Student: The target is error-prone repair protein UmuD from Hydrogenophilus: MYSTGFPSPAEHEWEKPLSLDRYLIAHPLATFFMRVGGDSLIAHGIHPGDILIVDRAVTPKVGDWVIAVEAGSFAVRCVERGQPLMVWGVVVGIARKLR

The starting antibody Fv is: VH: QVQLQQPGAELVKPGASVKVSCKASGYSPPILAMYWVKQRPGQGLEWIGRIFIEFDKINYNQKFKGKATLTVDKSSSTAYMQLSSLTSEDSAVYYCAIFALDEDNEAYYWGQGTSVTVSS VL: DIVMTQSQKFMSTSVGDRVSVTCKASQNIDSKLAWYQQKPGQSPKALIYSATWRQSGVPDRFTGSGSGTDFTLTISNVQSEDLAEYFCQQNYSDPSTFGAGTKLELK

Backbone model:
């Protein structure tokens, strides 16, 4: 990330600090968090205990991961062409604690 | 905490209809669906149907098609179940329930139930 | 319709015991199973959803396990307030269906 410029060890120069909220959350009033409970999606990089960042203001597109509503429960699905889903919100990010 | 308010009792005549209300009040996490359950003594619990709040979709148990009609009034946060052509078989406690997202997970809350008595 | 079978209608226990209530689905329902507690004169209270997840506010002595067709609700360190009826429910396929219930009683 930072690789160039002239270091100044005696001074802190702050641009706005990186905030995960600001980075991951475009629509705060439409954004929700959901914990992954199972391991069926590990092959897709979604692990048990992950927090999914779900934005309900985003229009789903083919290739998006979404929270769908199926028979009275949530399901994590990938949007595929020609497959109708009842989409509740689009997964725009994942947070995972490693410790 | 969300609370689901139902009338405690409804006394009705055979052949009539009754409309049972279920009002969500208090702090409410996002509600995705409201559904209804019938309970008679010794008969267990029977799922009647579900309304997905933000979708134009209602699913009925086939057993209750023609008997129950589910609606929602979003402006008052109130769901309704109308039971038609009442018989003694319809005497039961009827619960409304919600499926919601509470913090980071699914949450299920139930009303206290409405006792419907169909008396001849 | 998917039949949910709770083979034990009654279970006897003592305060401090560990008990397990079982539920069997007539077909694979993945993990789309919930557990409810109902005391006399009260509405059902949700304990577990998605087979293993406790709803917020449910004591951690309640644990759910299983997937596919065989599911278990385990109550460790049974308290007197846990003496109630317990139901399973599948949310895999409409119509959603319930087990007939298991009453937990004191010895």

Tutor: Every structure and every effect on binding discussed here is a computed prediction rather than a measurement.

Student: Numbering each chain sequentially, explain whether the heavy L32Y variant gains or loses affinity compared with the starting design.

Tutor: It is predicted to lose a great deal of affinity. Heavy Leu32, in CDR-H1, rests against target Phe74 and Trp88. Tyrosine cannot be placed with confidence, so its contacts are unknown, but a larger ring with a polar tip may fit poorly against these aromatics. Leucine stays.

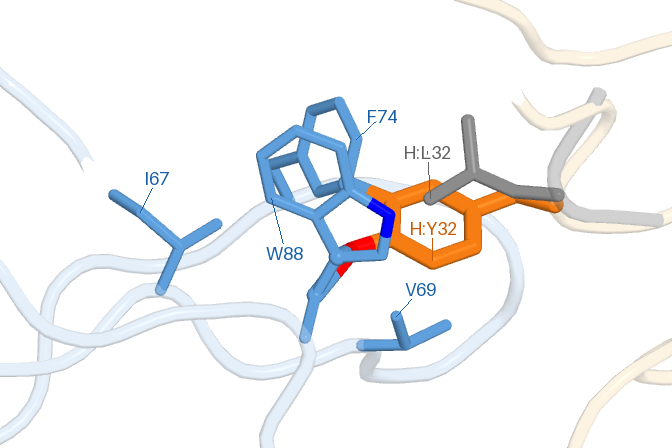
Heavy L32Y near target Val69, Phe74 and Trp88, with the old side chain gray, the new one orange and target residues blue. Dashes in these pictures mark polar contacts in a single prediction; the text follows the consensus of the predictions, so the two can differ.

Student: Does heavy F99L improve binding, or is it a liability?

Tutor: Neither; it's predicted to be neutral. Heavy Phe99, in CDR-H3, lies along target Gly72, Ser73 and Phe74, whereas leucine only grazes Phe74. The ring's wider contact apparently adds little, though without a gain phenylalanine stays.

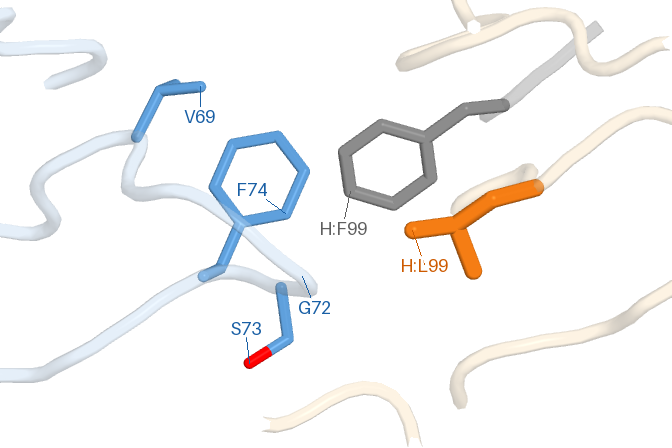
Heavy F99L beside target Gly72, Ser73 and Phe74.

Student: Quick sanity check on heavy E54P: gain, loss, or wash?

Tutor: A predicted loss. Heavy Glu54, in CDR-H2, forms a salt bridge with target Arg56. Proline's placement is uncertain, but it has no charge to offer, and its rigid backbone might also distort the loop. Glutamate is kept.

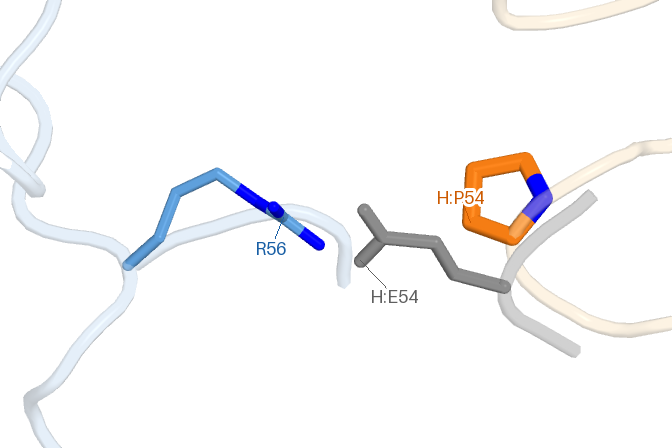
Heavy E54P with target Arg56.

Student: Pick the right word for the light W53S variant's binding: stronger or weaker?

Tutor: Weaker, as modelled. Light Trp53, in CDR-L2, covers target Arg35 and Gly37, while serine makes no lasting contact. Glycine leaves backbone exposed for a broad side chain to lie on, and serine is probably too short to reach it. The change is dropped.

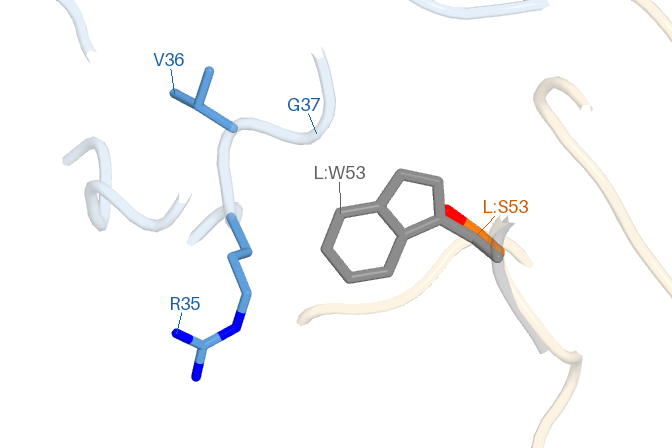
Light W53S near target Arg35, Val36 and Gly37.

Student: I was wondering whether light W53L makes this a weaker binder.

Tutor: Not weaker, just equivalent in the prediction. Leucine gives up target Arg35 but still reaches Gly37, and heavy Phe55 picks up target Val69. Set beside serine, this suggests that some nonpolar bulk over Gly37 is enough in this setting. The running best retains tryptophan.

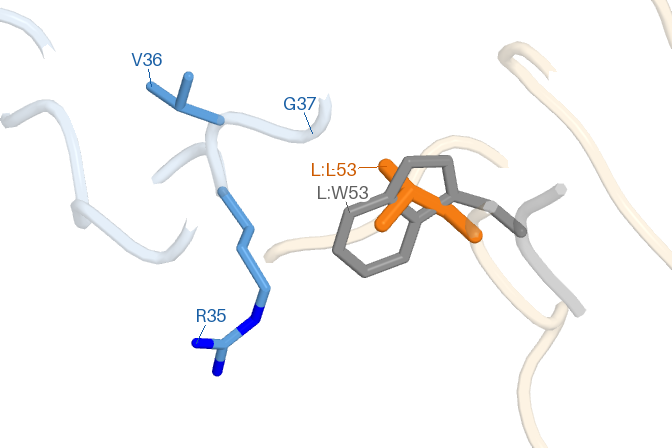
Light W53L near target Arg35, Val36 and Gly37.

Student: Would heavy D104V be a gain or a loss for binding?

Tutor: A predicted gain. Heavy Asp104, in CDR-H3, touches target Phe33 and holds target Arg35 through both a salt bridge and a backbone-to-backbone hydrogen bond. Valine sacrifices the salt bridge, keeps the backbone bond and nestles against target Phe33, Arg35 and Ile51. Light Ser50 also meets target Gly37.

Valine favors an extended backbone and is cheaper to bury than a carboxylate, which plausibly suits this partly hydrophobic spot beside a target strand. This variant becomes the running best.

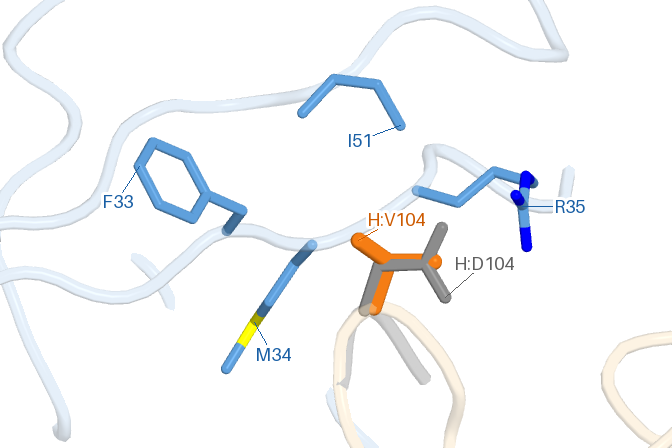
Heavy D104V among target Phe33, Arg35 and Ile51.

Student: Explain whether heavy F99W gains or loses affinity compared with the running best.

Tutor: Neither; computed affinity is conserved. Tryptophan keeps phenylalanine's contacts and adds target Val69, while light Asn91 gains a backbone hydrogen bond to target Gly72. However, heavy Leu101 leaves target Phe74, and light Ser50 leaves target Gly37. These shifts may cancel, and with leucine also neutral, the position seems tolerant of hydrophobic side chains of different sizes. Phenylalanine remains.

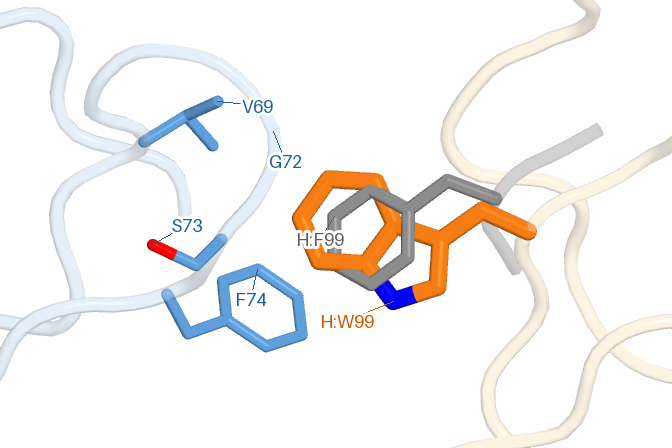
Heavy F99W beside target Val69, Gly72, Ser73 and Phe74.

Student: Does light K32L/N91S improve binding, or is it a liability?

Tutor: It's a severe predicted liability. Light Lys32, in CDR-L1, hydrogen-bonds to target Ser73 and the backbone of Phe74; leucine's side chain cannot, and merely brushes Ser73. In CDR-L3, light Asn91 has a backbone hydrogen bond to target Ser73, whereas serine sits against Gly72.

Heavy Arg50 gains a bond to the target Ala71 backbone, but heavy Phe52, Phe99 and Leu101 each lose some packing. Losing the polar bonds around target Ser73 is a likely cause, although the blame cannot be assigned to either change alone. Neither is kept.

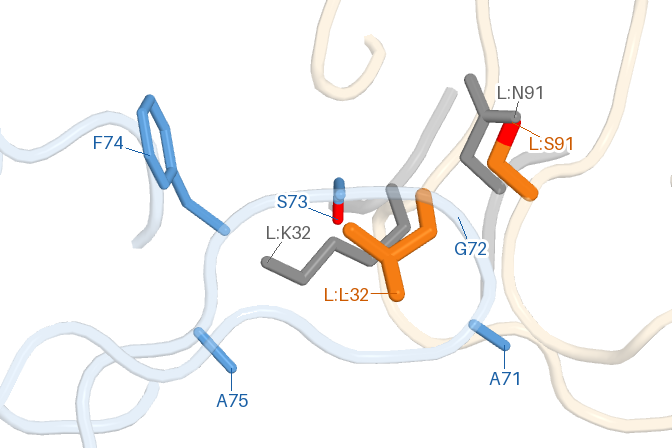
Light K32L/N91S around target Gly72, Ser73 and Phe74.

Student: Quick check on light S93R: gain, loss, or wash?

Tutor: A wash, by the prediction. Light Ser93, in CDR-L3, hardly reaches target Ala71, and arginine does no more. Its extra length and charge seem to find no partner, so the running best is unchanged.

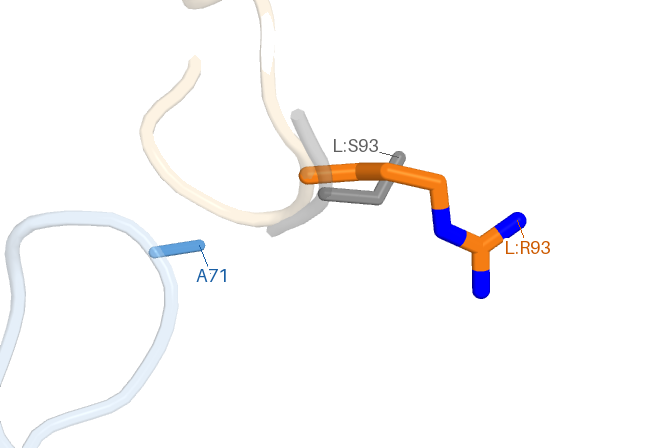
Light S93R near target Ala71.

Student: Which word fits binding for heavy F55L with light W53L: stronger or weaker?

Tutor: Weaker, as predicted here. Heavy Phe55, in CDR-H2, spans target Val69, Met86 and Val87, but leucine reaches only Met86. Light Trp53 now touches target Arg35, Gly37 and Gly49 and hydrogen-bonds to the Gly37 backbone; leucine retains just the Gly37 packing. The heavy Glu54 salt bridge and the light Ser50 contact disappear too.

Since light W53L was neutral earlier, suspicion falls on heavy F55L. But that comparison preceded heavy D104V, and tryptophan was less engaged then, so either change could contribute. Both aromatics stay.

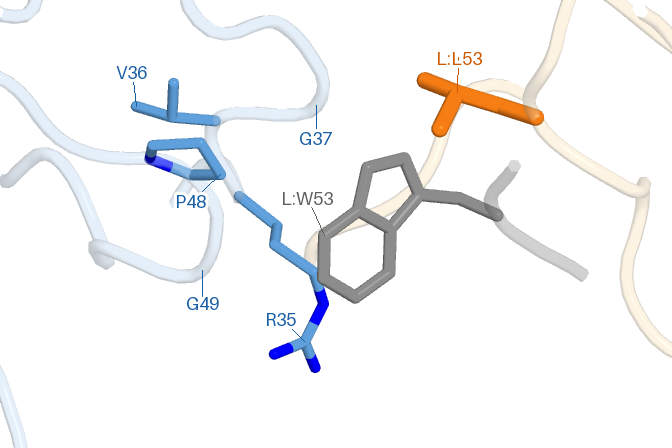
Light W53L near target Arg35, Gry37 and Gly49.

Student: Might you tell me if heavy L101H makes this a weaker binder?

Tutor: Yes, a weaker binder is expected. Heavy Leu101, in CDR-H3, sits among target Phe32, Met34, Phe74 and Trp88. Histidine touches them all and adds a hydrogen bond to the target Phe33 backbone, so the contacts alone don't explain the loss. Burying a polar ring in so oily a pocket may cost more than the bond repays. Leucine stays.

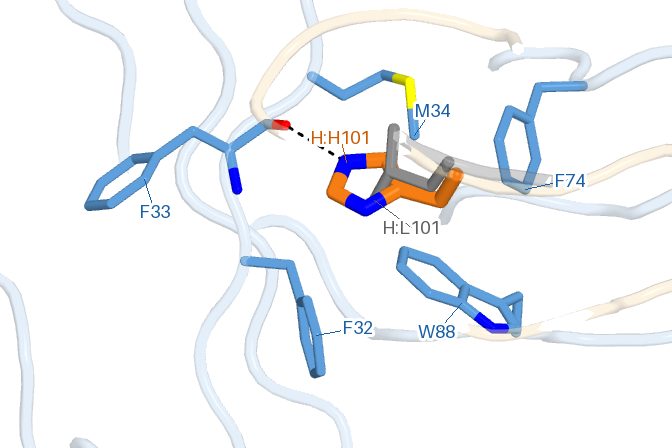
Heavy L101H among target Phe32, Phe33, Met34, Phe74 and Trp88.

Student: Would heavy F52Y be a gain or a loss?

Tutor: A computed gain. Heavy Phe52, in CDR-H2, leans on target Val69 and Met86. Tyrosine preserves that packing, extends it to target Gly72 and hydrogen-bonds to that residue's backbone. Heavy Arg50 also bonds to the target Ala71 backbone, while heavy Leu32, Phe99 and Leu101 shed some packing. The hydroxyl seems to help by adding a polar anchor without giving up the ring. This is the new running best.

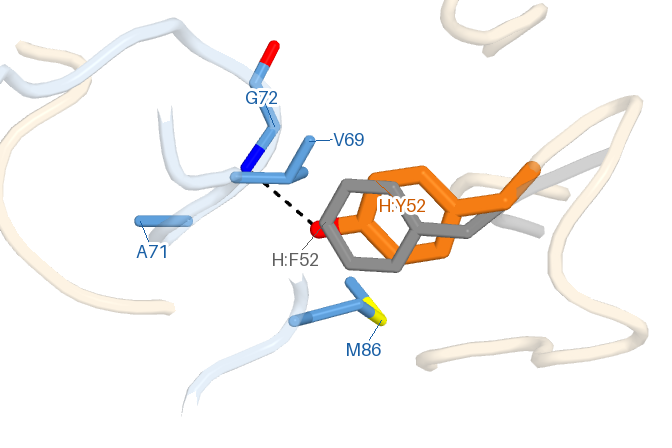
Heavy F52Y beside target Val69, Gly72 and Met86.

Student: Explain whether heavy Y52R gains or loses affinity against the running best.

Tutor: It loses predicted affinity. Arginine keeps target Val69 and bonds to the Ala71 backbone, but abandons Gly72 and Met86. Contacts elsewhere shift both ways: heavy Tyr108 gains a bond to target Gly72, for instance, while heavy Phe55 loses target Trp88. A backbone bond apparently cannot replace the aromatic ring's fit, so tyrosine is carried forward.

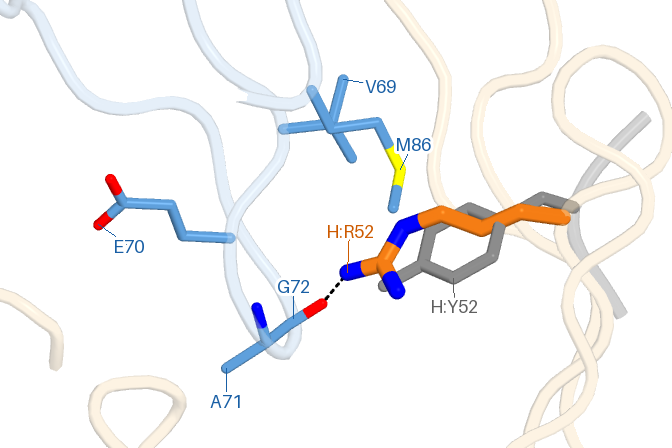
Heavy Y52R beside target Val69, Ala71, Gly72 and Met86.

Student: Is light N91K an improvement or a liability?

Tutor: Neither; it's modelled as neutral. In the running best, light Asn91 only skims target Glu70, Ala71 and Ser73. Lysine does the same, forming no salt bridge with Glu70, so a nearby opposite charge is no guarantee of pairing. Heavy-chain contacts reshuffle without evident benefit, and asparagine stays.

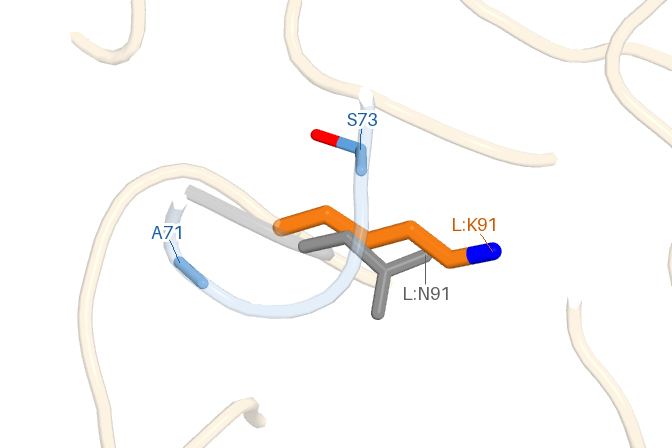
Light N91K near target Ala71 and Ser73.

Student: Sanity check on light S93A/S96W: gain, loss, or wash?

Tutor: A predicted gain. Light Ala93 just grazes target Ala71, as serine did. Light Ser96, also in CDR-L3, has no stable contact, but tryptophan lies against target Ala71 and Gly72 and hydrogen-bonds to the Ala71 backbone. Heavy Leu101 also regains target Phe74. The contacts point to tryptophan filling unused space beside this loop, though no variant isolates it. Both changes enter the running best.

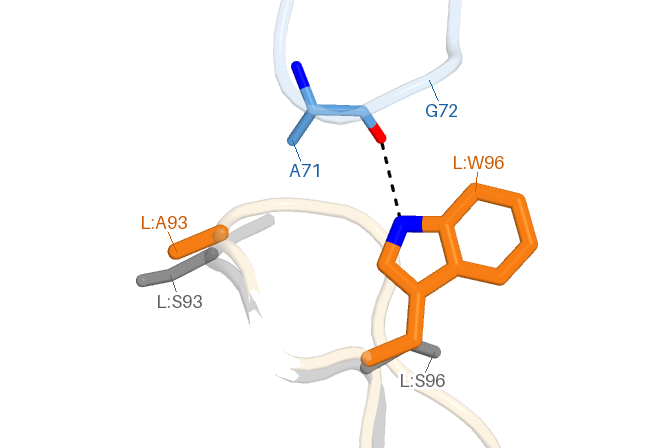
Light S93A/S96W beside target Ala71 and Gly72.

Student: Pick the word for the heavy R50V variant's binding: stronger or weaker?

Tutor: Far weaker, in the prediction. Heavy Arg50, in CDR-H2, runs along target Ala71 and Gly72 and hydrogen-bonds to the Ala71 backbone. Valine makes no persistent contact, and light Asp94 loses target Ala71 too. New packing elsewhere, such as heavy Lys57 on target Met86, doesn't compensate. Arginine's reach and hydrogen-bond donors probably both matter, and it stays.

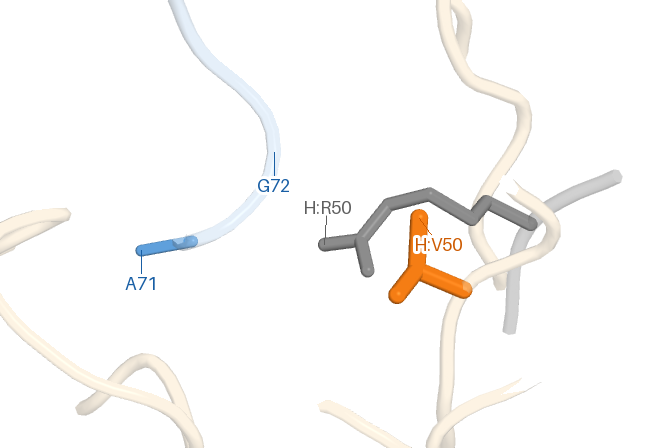
Heavy R50V beside target Ala71 and Gly72.

Student: Which design comes out best overall?

Tutor: The one carrying heavy F52Y/D104V and light S93A/S96W. It is predicted to bind far better than the start, with a confidently modelled interface: VH: QVQLQQPGAELVKPGASVKVSCKASGYSPPILAMYWVKQRPGQGLEWIGRIYIEFDKINYNQKFKGKATLTVDKSSSTAYMQLSSLTSEDSAVYYCAIFALDEVNEAYYWGQGTSVTVSS VL: DIVMTQSQKFMSTSVGDRVSVTCKASQNIDSKLAWYQQKPGQSPKALIYSATWRQSGVPDRFTGSGSGTDFTLTISNVQSEDLAEYFCQQNYADPWTFGAGTKLELK

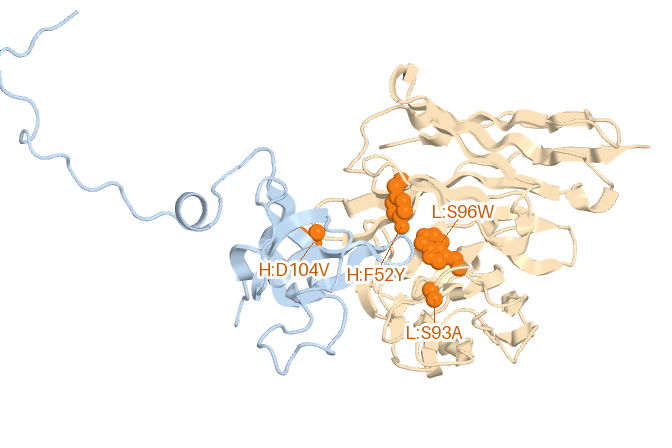
The whole final complex, with the target pale blue, the binder pale orange and side chains that differ from the start as orange spheres.

Student: What does this target want from a binder?

Tutor: The predictions favor nonpolar side chains against its strands: heavy Leu32 and Leu101 around target Phe74, and heavy Val104 by target Phe33 and Ile51, with its backbone paired to Arg35. At the target's Ala71–Gly72 loop, they favor large side chains that both pack and hydrogen-bond to backbone: heavy Arg50, heavy Tyr52 and probably light Trp96.

They also favor keeping heavy Glu54 opposite target Arg56, and bulk at light position 53 over target Gly37. Paired changes suggest, less firmly, keeping light Lys32 as a donor to target Ser73 and Phe74, and heavy Phe55 as an aromatic over target Met86 and Val87.

Heavy position 99 tolerates the hydrophobic alternatives tried, and positive charge at light 91 or 93 brings no predicted benefit. The predictions argue against tyrosine at heavy 32, histidine at heavy 101, proline at heavy 54, removing the ring at heavy 52, and short side chains at heavy 50 or light 53.